Substitutions in a nanobody modelled against a Sphingobium PqqD family chaperone

The target was an HPr-rel-A system PqqD family peptide chaperone from an unclassified Sphingobium, possibly one domain of it, and the binder was a 117-residue nanobody.

Target sequence: MTVPTRYRAAPATDLIVRALDDITLIYHRPSSQTHMVASPVPEILDALRTTPLTAPLPEREGPGVGSERSEPPAHATQTPAQILTTLSTHFDLGDPATARPVIAAHLEEMVALGLIHRA

Starting nanobody: QVQLQESGGGLVQAGGSLRLSCKASGIDFSDYHFTWYRQAPGKERELVALIANDGITKTVDSVKGRFTISRDNVQNTVYLEMNNLKPEDTAVYYCNAFSLITDEDYWGQGTQVTVSS

Here is the predicted structure of the unmutated complex.
Amino acid sequence: MTVPTRYRAAPATDLIVRALDDITLIYHRPSSQTHMVASPVPEILDALRTTPLTAPLPEREGPGVGSERSEPPAHATQTPAQILTTLSTHFDLGDPATARPVIAAHLEEMVALGLIHRA
Amino acid sequence: QVQLQESGGGLVQAGGSLRLSCKASGIDFSDYHFTWYRQAPGKERELVALIANDGITKTVDSVKGRFTISRDNVQNTVYLEMNNLKPEDTAVYYCNAFSLITDEDYWGQGTQVTVSS
């Protein structure tokens, strides 16, 4: 019955990201807070940021179509399953059934920190 | 002129303790994040601990539970408390200060820590 939760990265201008070996600092401009994170959080953020959020949507650009509400392109938001698939191309995450709840927990933590948003 | 001055290194027996200090001048101390790195002979420099400008800390797994990083924003000093020292902790320890906003990065000259068995 339920549509899978979808996630979107915070705007690129909201975040400053700096990797330090296996620790990554993320400064969140709106809150003026710095977060220290480790894998897979930086990789999740990167996966979401490679979605073309910077391309103008045909938001109201196709106003002649009579629809003023355009969803961001599918690439602007992702489900936990899509994120897991992307991460698995770069990391050995082990058994997908075990990895998915872990990724989902990280996604909700990242929402709480303001690094990503529910779509 | 920005200066980072490490002190507190020396020779200590295994199982012993040391406290390293990094005194900073020439920066607005409370705006900077600080790290301790170490480099053993013949090895690459590695991160040991990090303390953010707001006081949140991280330590690497190899020293977790043994080393504690802290900062004193009044004395403009960062500390590394090193307990239960092991011979593999022998290295030159470096203090690093950086700002994410200005992309500035400063290093101390290092202090030697030697742990004998």

Numbering is sequential along each chain rather than by an antibody scheme, and residues belong to the nanobody unless assigned to the target. All structures and effects on binding were computed, not measured.

The starting design lay across a largely hydrophobic face of the target's strands. Framework Leu47 touched target Asp21 and Ile23, making a backbone hydrogen bond to the former, while His33 in CDR1 met target Thr34. In CDR2, Leu50, Ile56 and Lys58 gathered around target Met36. In CDR3, Phe98, Leu100 and Ile101 together covered target Arg18, Leu20, Leu25 and Tyr27, and Asp105 formed a salt bridge with that arginine. This design was the initial running best.

1. The first round combined Leu50 to Val, Asp54 to Thr and Phe98 to Trp. Leu50 had touched target Leu20, Leu25 and Met36, Asp54 had grazed target Thr34, and Phe98 had met target Arg18, Leu20 and Leu25. The variant ranked worse and could not be placed reliably on the target. Shortening one hydrophobic side chain while enlarging another may have spoiled the fit.

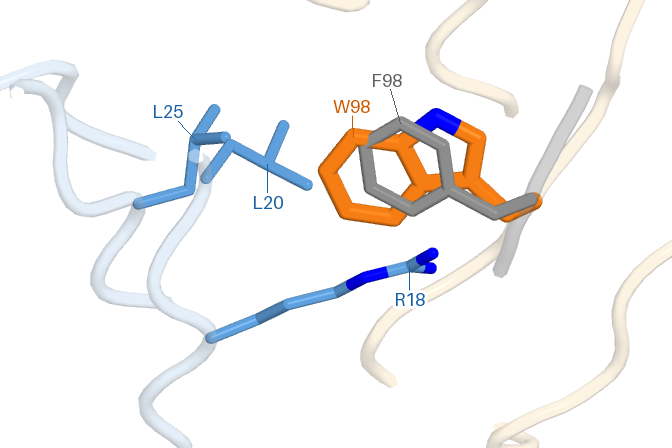
Phe98 to Trp beside target Arg18, Leu20 and Leu25, with the old side chain gray, the new orange and target residues blue. Only one of the repeated predictions is pictured each time, with dashes for its possible hydrogen bonds; only those that persist from model to model count as bonds in the text.

2. Ile51 to Phe accompanied Leu100 to Phe and Ile101 to Tyr. Ile51 had no stable contact, Leu100 lay against target Arg18 and Leu25, and Ile101 against target Tyr27. The combination was predicted to impair binding. Its placement was uncertain, and three added rings may have been too bulky.

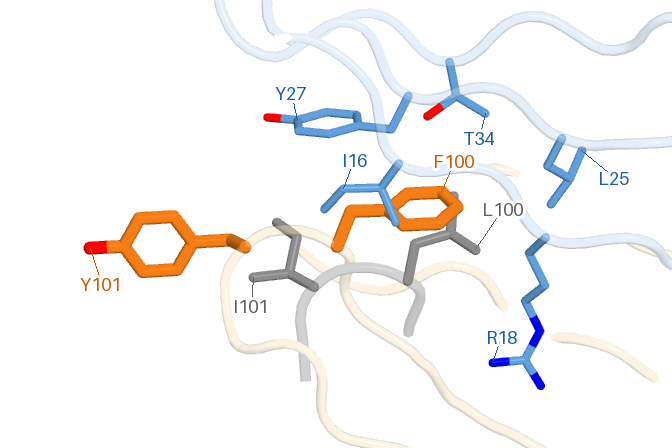
Leu100 to Phe and Ile101 to Tyr near target Arg18, Leu25 and Tyr27.

3. Leu50 to Asn, Asp54 to Glu and Leu100 to Pro altered both leucines touching target Leu25 and the aspartate bordering target Thr34. This design ranked far worse, with no dependable binding geometry. Asparagine brings polarity to a hydrophobic surface and proline constrains the backbone, so either could have contributed.

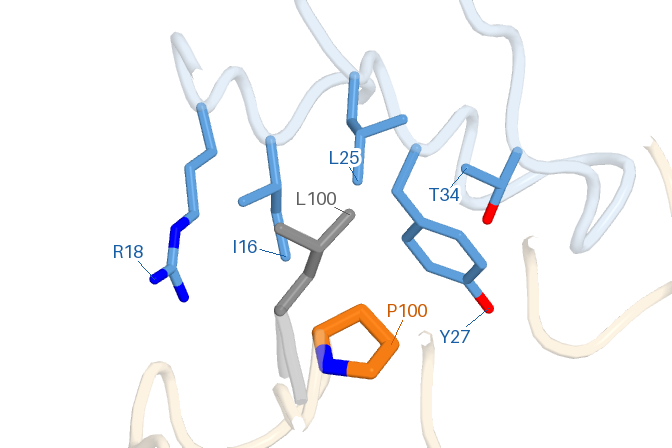
Leu100 to Pro, overlaid on the earlier pose, near target Arg18 and Leu25.

4. Ala52 to Tyr was paired with Phe98 to Trp. The alanine had only brushed target Met36, whereas the phenylalanine covered target Arg18, Leu20 and Leu25. A large reduction in affinity was expected. No trustworthy complex emerged, perhaps because the larger rings crowded the interface.

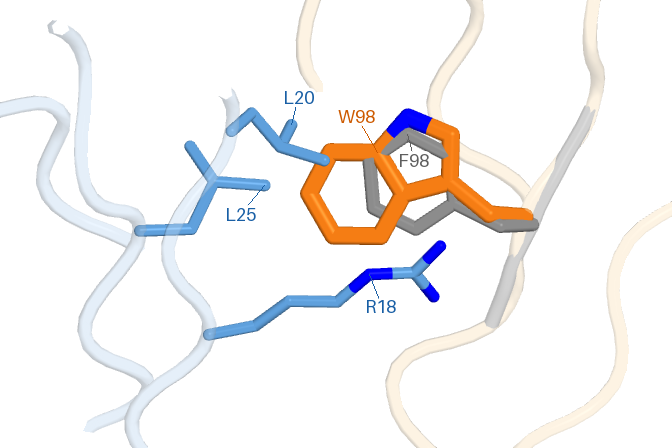
Phe98 to Trp, overlaid on the earlier pose, near target Arg18, Leu20 and Leu25.

5. Leu50 to Arg replaced a contact with target Leu20, Leu25 and Met36, while Ser99 to Asn changed a residue without a steady partner. The pair ranked far worse and left the orientation unresolved. Burying a charge among those hydrophobic side chains would plausibly be costly.

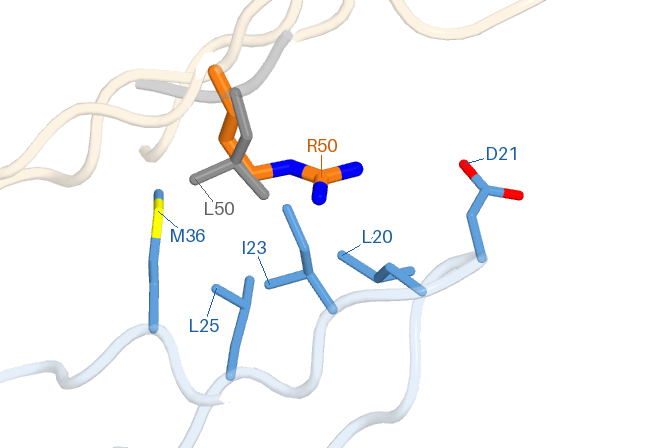
Leu50 to Arg near target Leu20, Leu25 and Met36.

6. Leu50 to Val, Phe98 to Ile and Leu100 to Trp reshaped three residues that converged on target Leu25. Binding was predicted to be impaired, and the model settled on no clear arrangement. All three remained hydrophobic, suggesting that shape also mattered.

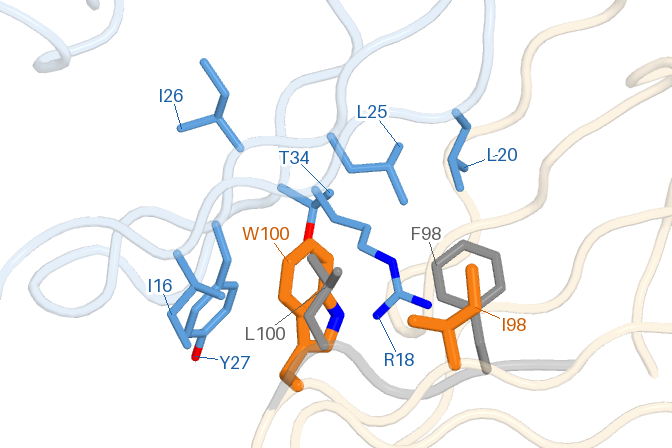
Leu100 to Trp and Phe98 to Ile near target Arg18, Leu20 and Leu25.

7. Ser30 to Arg, at a position without lasting contact, joined Phe98 to Leu and Ile101 to Leu. Phe98 had met target Arg18, Leu20 and Leu25, and Ile101 target Tyr27. The variant ranked worse, so the starting design remained the running best. Without a reliable structure, the cause was unclear.

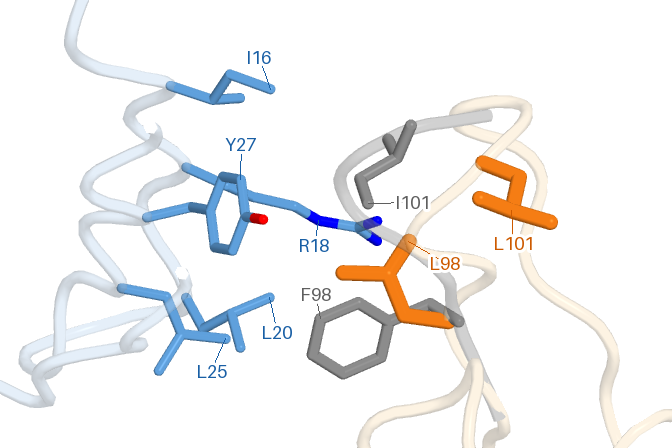
Phe98 to Leu and Ile101 to Leu, overlaid on the earlier pose, near target Arg18, Leu20 and Tyr27.

8. Ile56 to Ala shortened a side chain resting on target Met36, and Asp105 to Asn neutralised the partner of target Arg18. Together they were expected to enhance affinity, and both entered the running best. Ala56 only grazed the methionine, Lys58 lost its contact with it, and the salt bridge disappeared. These losses did not explain the gain, and neither substitution could be credited alone.

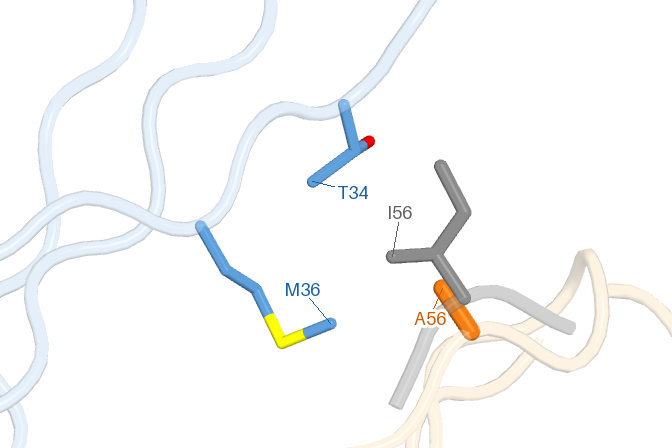
Ile56 to Ala near target Thr34 and Met36.

9. Ala52 to Leu was tested singly, at a position that now had no steady contact. The design ranked far better and became the running best. Leu52 reached target Leu25, Thr34 and Met36, probably filling a hydrophobic space that alanine left empty. Nearby, Leu50 exchanged target Leu25 for target Leu20, which Phe98 released.

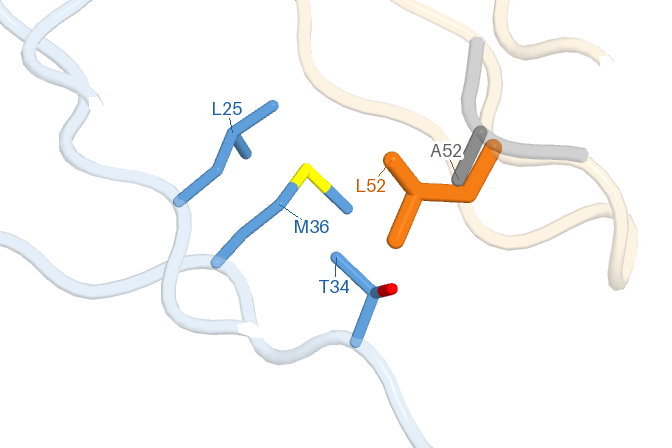
Ala52 to Leu near target Leu25, Thr34 and Met36.

10. His33 to Tyr and Ile101 to Tyr changed the residues touching target Thr34 and Tyr27, respectively. The pair was predicted to impair binding greatly. Yet Tyr33 added a hydrogen bond to target Thr34 and reached target Leu25, while Tyr101 kept its partner. The contacts offered no explanation, although Tyr33 may have crowded Leu52, which shared both target residues.

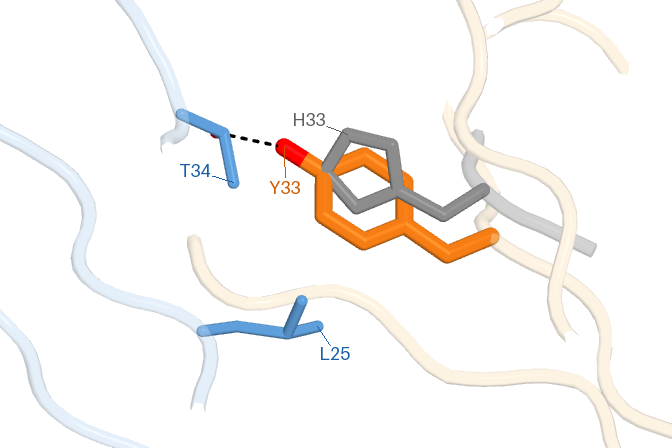
His33 to Tyr near target Leu25 and Thr34.

11. Phe98 to Leu and Ile101 to Leu were applied where the old side chains touched target Leu25 and Tyr27, respectively. The ranking was essentially unchanged, and neither was retained. Leu98 met target Arg18 and Leu20 instead, while Leu101 stayed against the tyrosine, suggesting an even exchange of hydrophobic contacts.

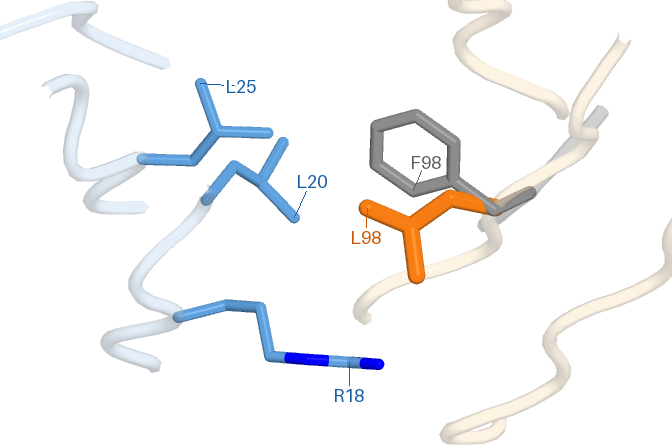
Phe98 to Leu near target Arg18, Leu20 and Leu25.

12. Ile101 to Arg put a charged residue at the contact with target Tyr27. Expected affinity hardly moved, and the running best stood. Arg101 kept the contact, presumably because its long side chain can also lie along a ring. Additions elsewhere, including a hydrogen bond from His33 to target Thr34, brought no net benefit.

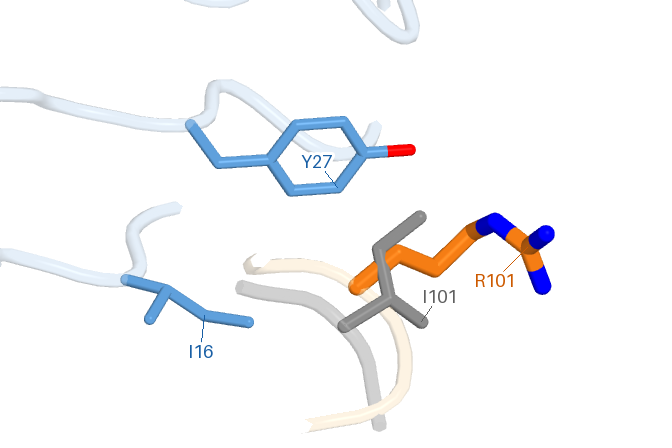
Ile101 to Arg near target Ile16 and Tyr27.

13. Leu52 to Phe came with Leu100 to Ile. Leu52 had spanned target Leu25, Thr34 and Met36, and Leu100 target Arg18 and Leu25. The result ranked far worse. Ile100 additionally reached target Ile16 and Tyr27, but both Phe52 and His33 lost target Thr34, and Leu50 lost target Leu20. The rigid ring may have fitted poorly, though its effect was not isolated.

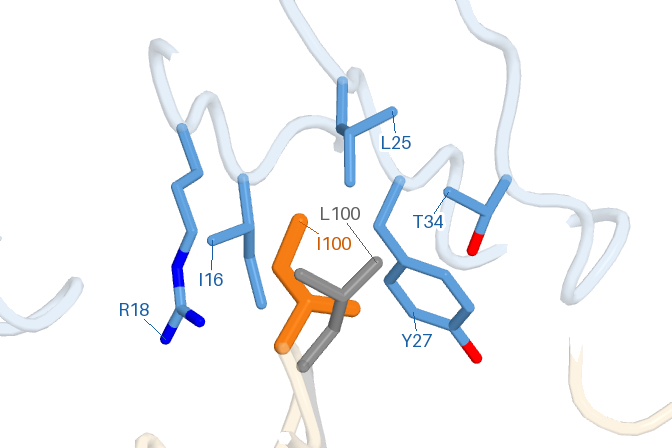
Leu100 to Ile, with the old binder overlaid on the new pose, near target Ile16, Arg18, Leu25 and Tyr27.

14. Phe98 to Trp and Leu100 to Arg altered two neighbours of target Leu25, the second also touching target Arg18. They were expected to reduce affinity sharply, and no credible complex was obtained. Excess bulk, or repulsion between the arginines, could have been responsible.

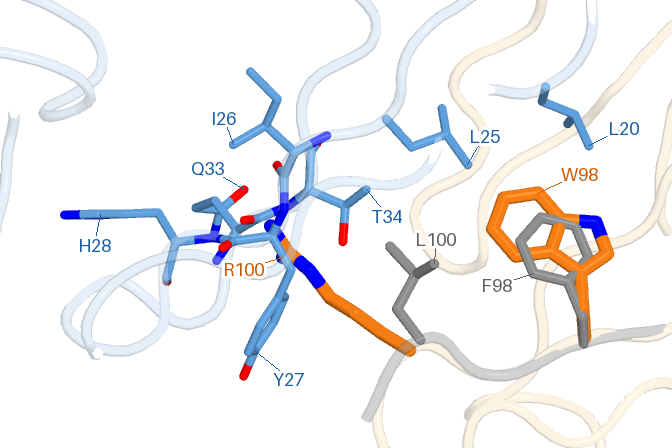
Leu100 to Arg and Phe98 to Trp, overlaid on the earlier pose, near target Leu20, Leu25 and Tyr27.

15. Thr102 to Leu changed a CDR3 residue with no persistent target contact. It ranked about level with the running best and was set aside. Although Phe98 regained target Leu20, the new leucine found no partner, so its hydrophobic surface apparently went unused.

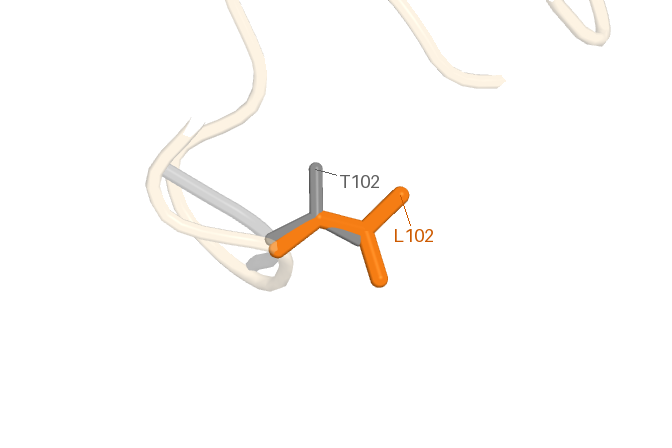
Thr102 to Leu, with no target residue close enough to be drawn.

16. This round combined Asp54 to Ser, Ile101 to Arg and Asn105 to Glu. Asp54 had skimmed target Gln33, Ile101 touched target Tyr27, and Asn105 had no stable partner. Predicted binding stayed much the same, and none was kept. Arg101 preserved the tyrosine contact, while neither Ser54 nor Glu105 engaged the target steadily, which may explain the small effect.

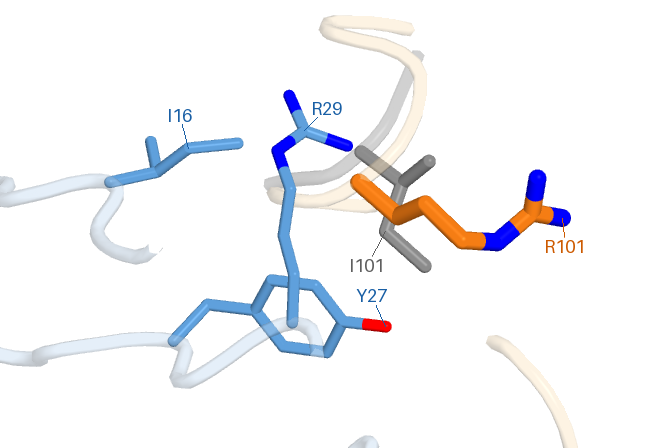
Ile101 to Arg near target Ile16, Tyr27 and Arg29.

17. Asn53 to Asp, Phe98 to Leu and Asn105 to Glu were made together. Of the old residues, only Phe98 had a steady contact, with target Leu25. The set was predicted to improve binding and became the running best. Leu98 met target Arg18 and Leu20, Glu105 formed a salt bridge with that arginine, and Leu47 gained target Leu20 and Ile23. Asp53 stayed unengaged. Leu98 and Glu105 had each appeared without benefit in other combinations, so they may have cooperated, although Asp53 could also have contributed.

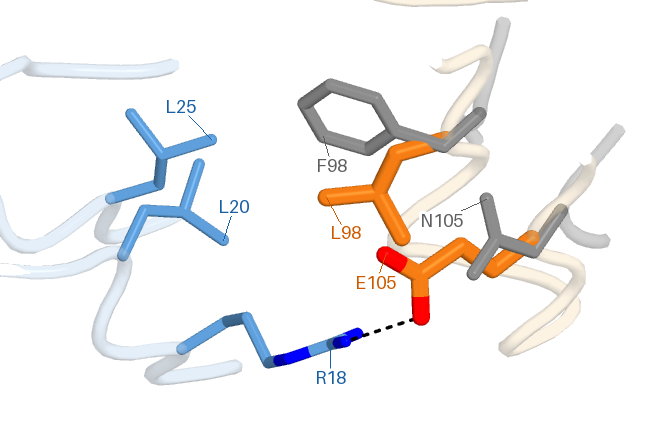
Phe98 to Leu and Asn105 to Glu near target Arg18, Leu20 and Leu25.

18. Leu98 to Trp alone replaced the side chain lying against target Arg18 and Leu20. The variant ranked far worse and was discarded. Trp98 touched target Leu25 instead, and Leu100 lost that residue. Leu50 also lost target Ile23, and Leu47 its backbone hydrogen bond to target Asp21. The bulky indole probably displaced its neighbours, consistent with the poor ranking of every Trp98 variant.

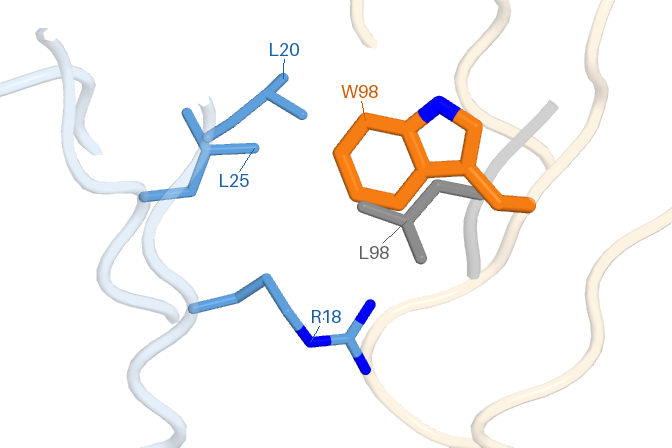
Leu98 to Trp near target Arg18, Leu20 and Leu25.

The best design overall came from round 17. It differed from the start by Leu52, Asp53, Ala56, Leu98 and Glu105, ranked far better, and had a confidently predicted interface.

Final nanobody: QVQLQESGGGLVQAGGSLRLSCKASGIDFSDYHFTWYRQAPGKERELVALILDDGATKTVDSVKGRFTISRDNVQNTVYLEMNNLKPEDTAVYYCNALSLITDEEYWGQGTQVTVSS

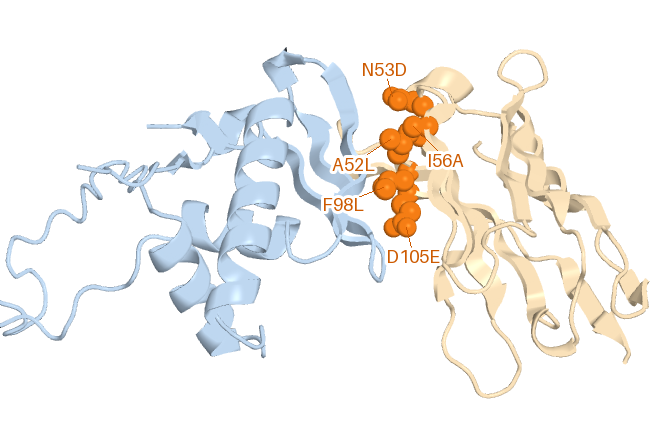
The final complex, with the target pale blue, the binder pale orange and side chains differing from the start as orange spheres.

Against this target, the predictions favoured medium-sized aliphatic side chains over the hydrophobic strands. The clearest case was Leu52, spanning target Leu25, Thr34 and Met36. Around it, Leu50 and Lys58 covered target Ile23 and Met36, His33 met target Thr34, and Leu47 touched target Leu20 and Ile23 while its backbone bonded to target Asp21. Leu98 and Leu100 flanked target Arg18, which took salt bridges from Asp103 and Glu105, although round 8 showed that a design could rank better while losing such a bridge. Position 101 accepted isoleucine or arginine against target Tyr27, and apparently leucine too.

The predictions most clearly disfavoured tryptophan at 98. Larger aromatic residues at 33, 52 and 100, tyrosine at 101, and replacements of Leu50 or Leu100 also accompanied worse rankings, though only in combinations. Overall, they favoured filling vacant hydrophobic space with a side chain of matching size over adding bulk or contacts for their own sake.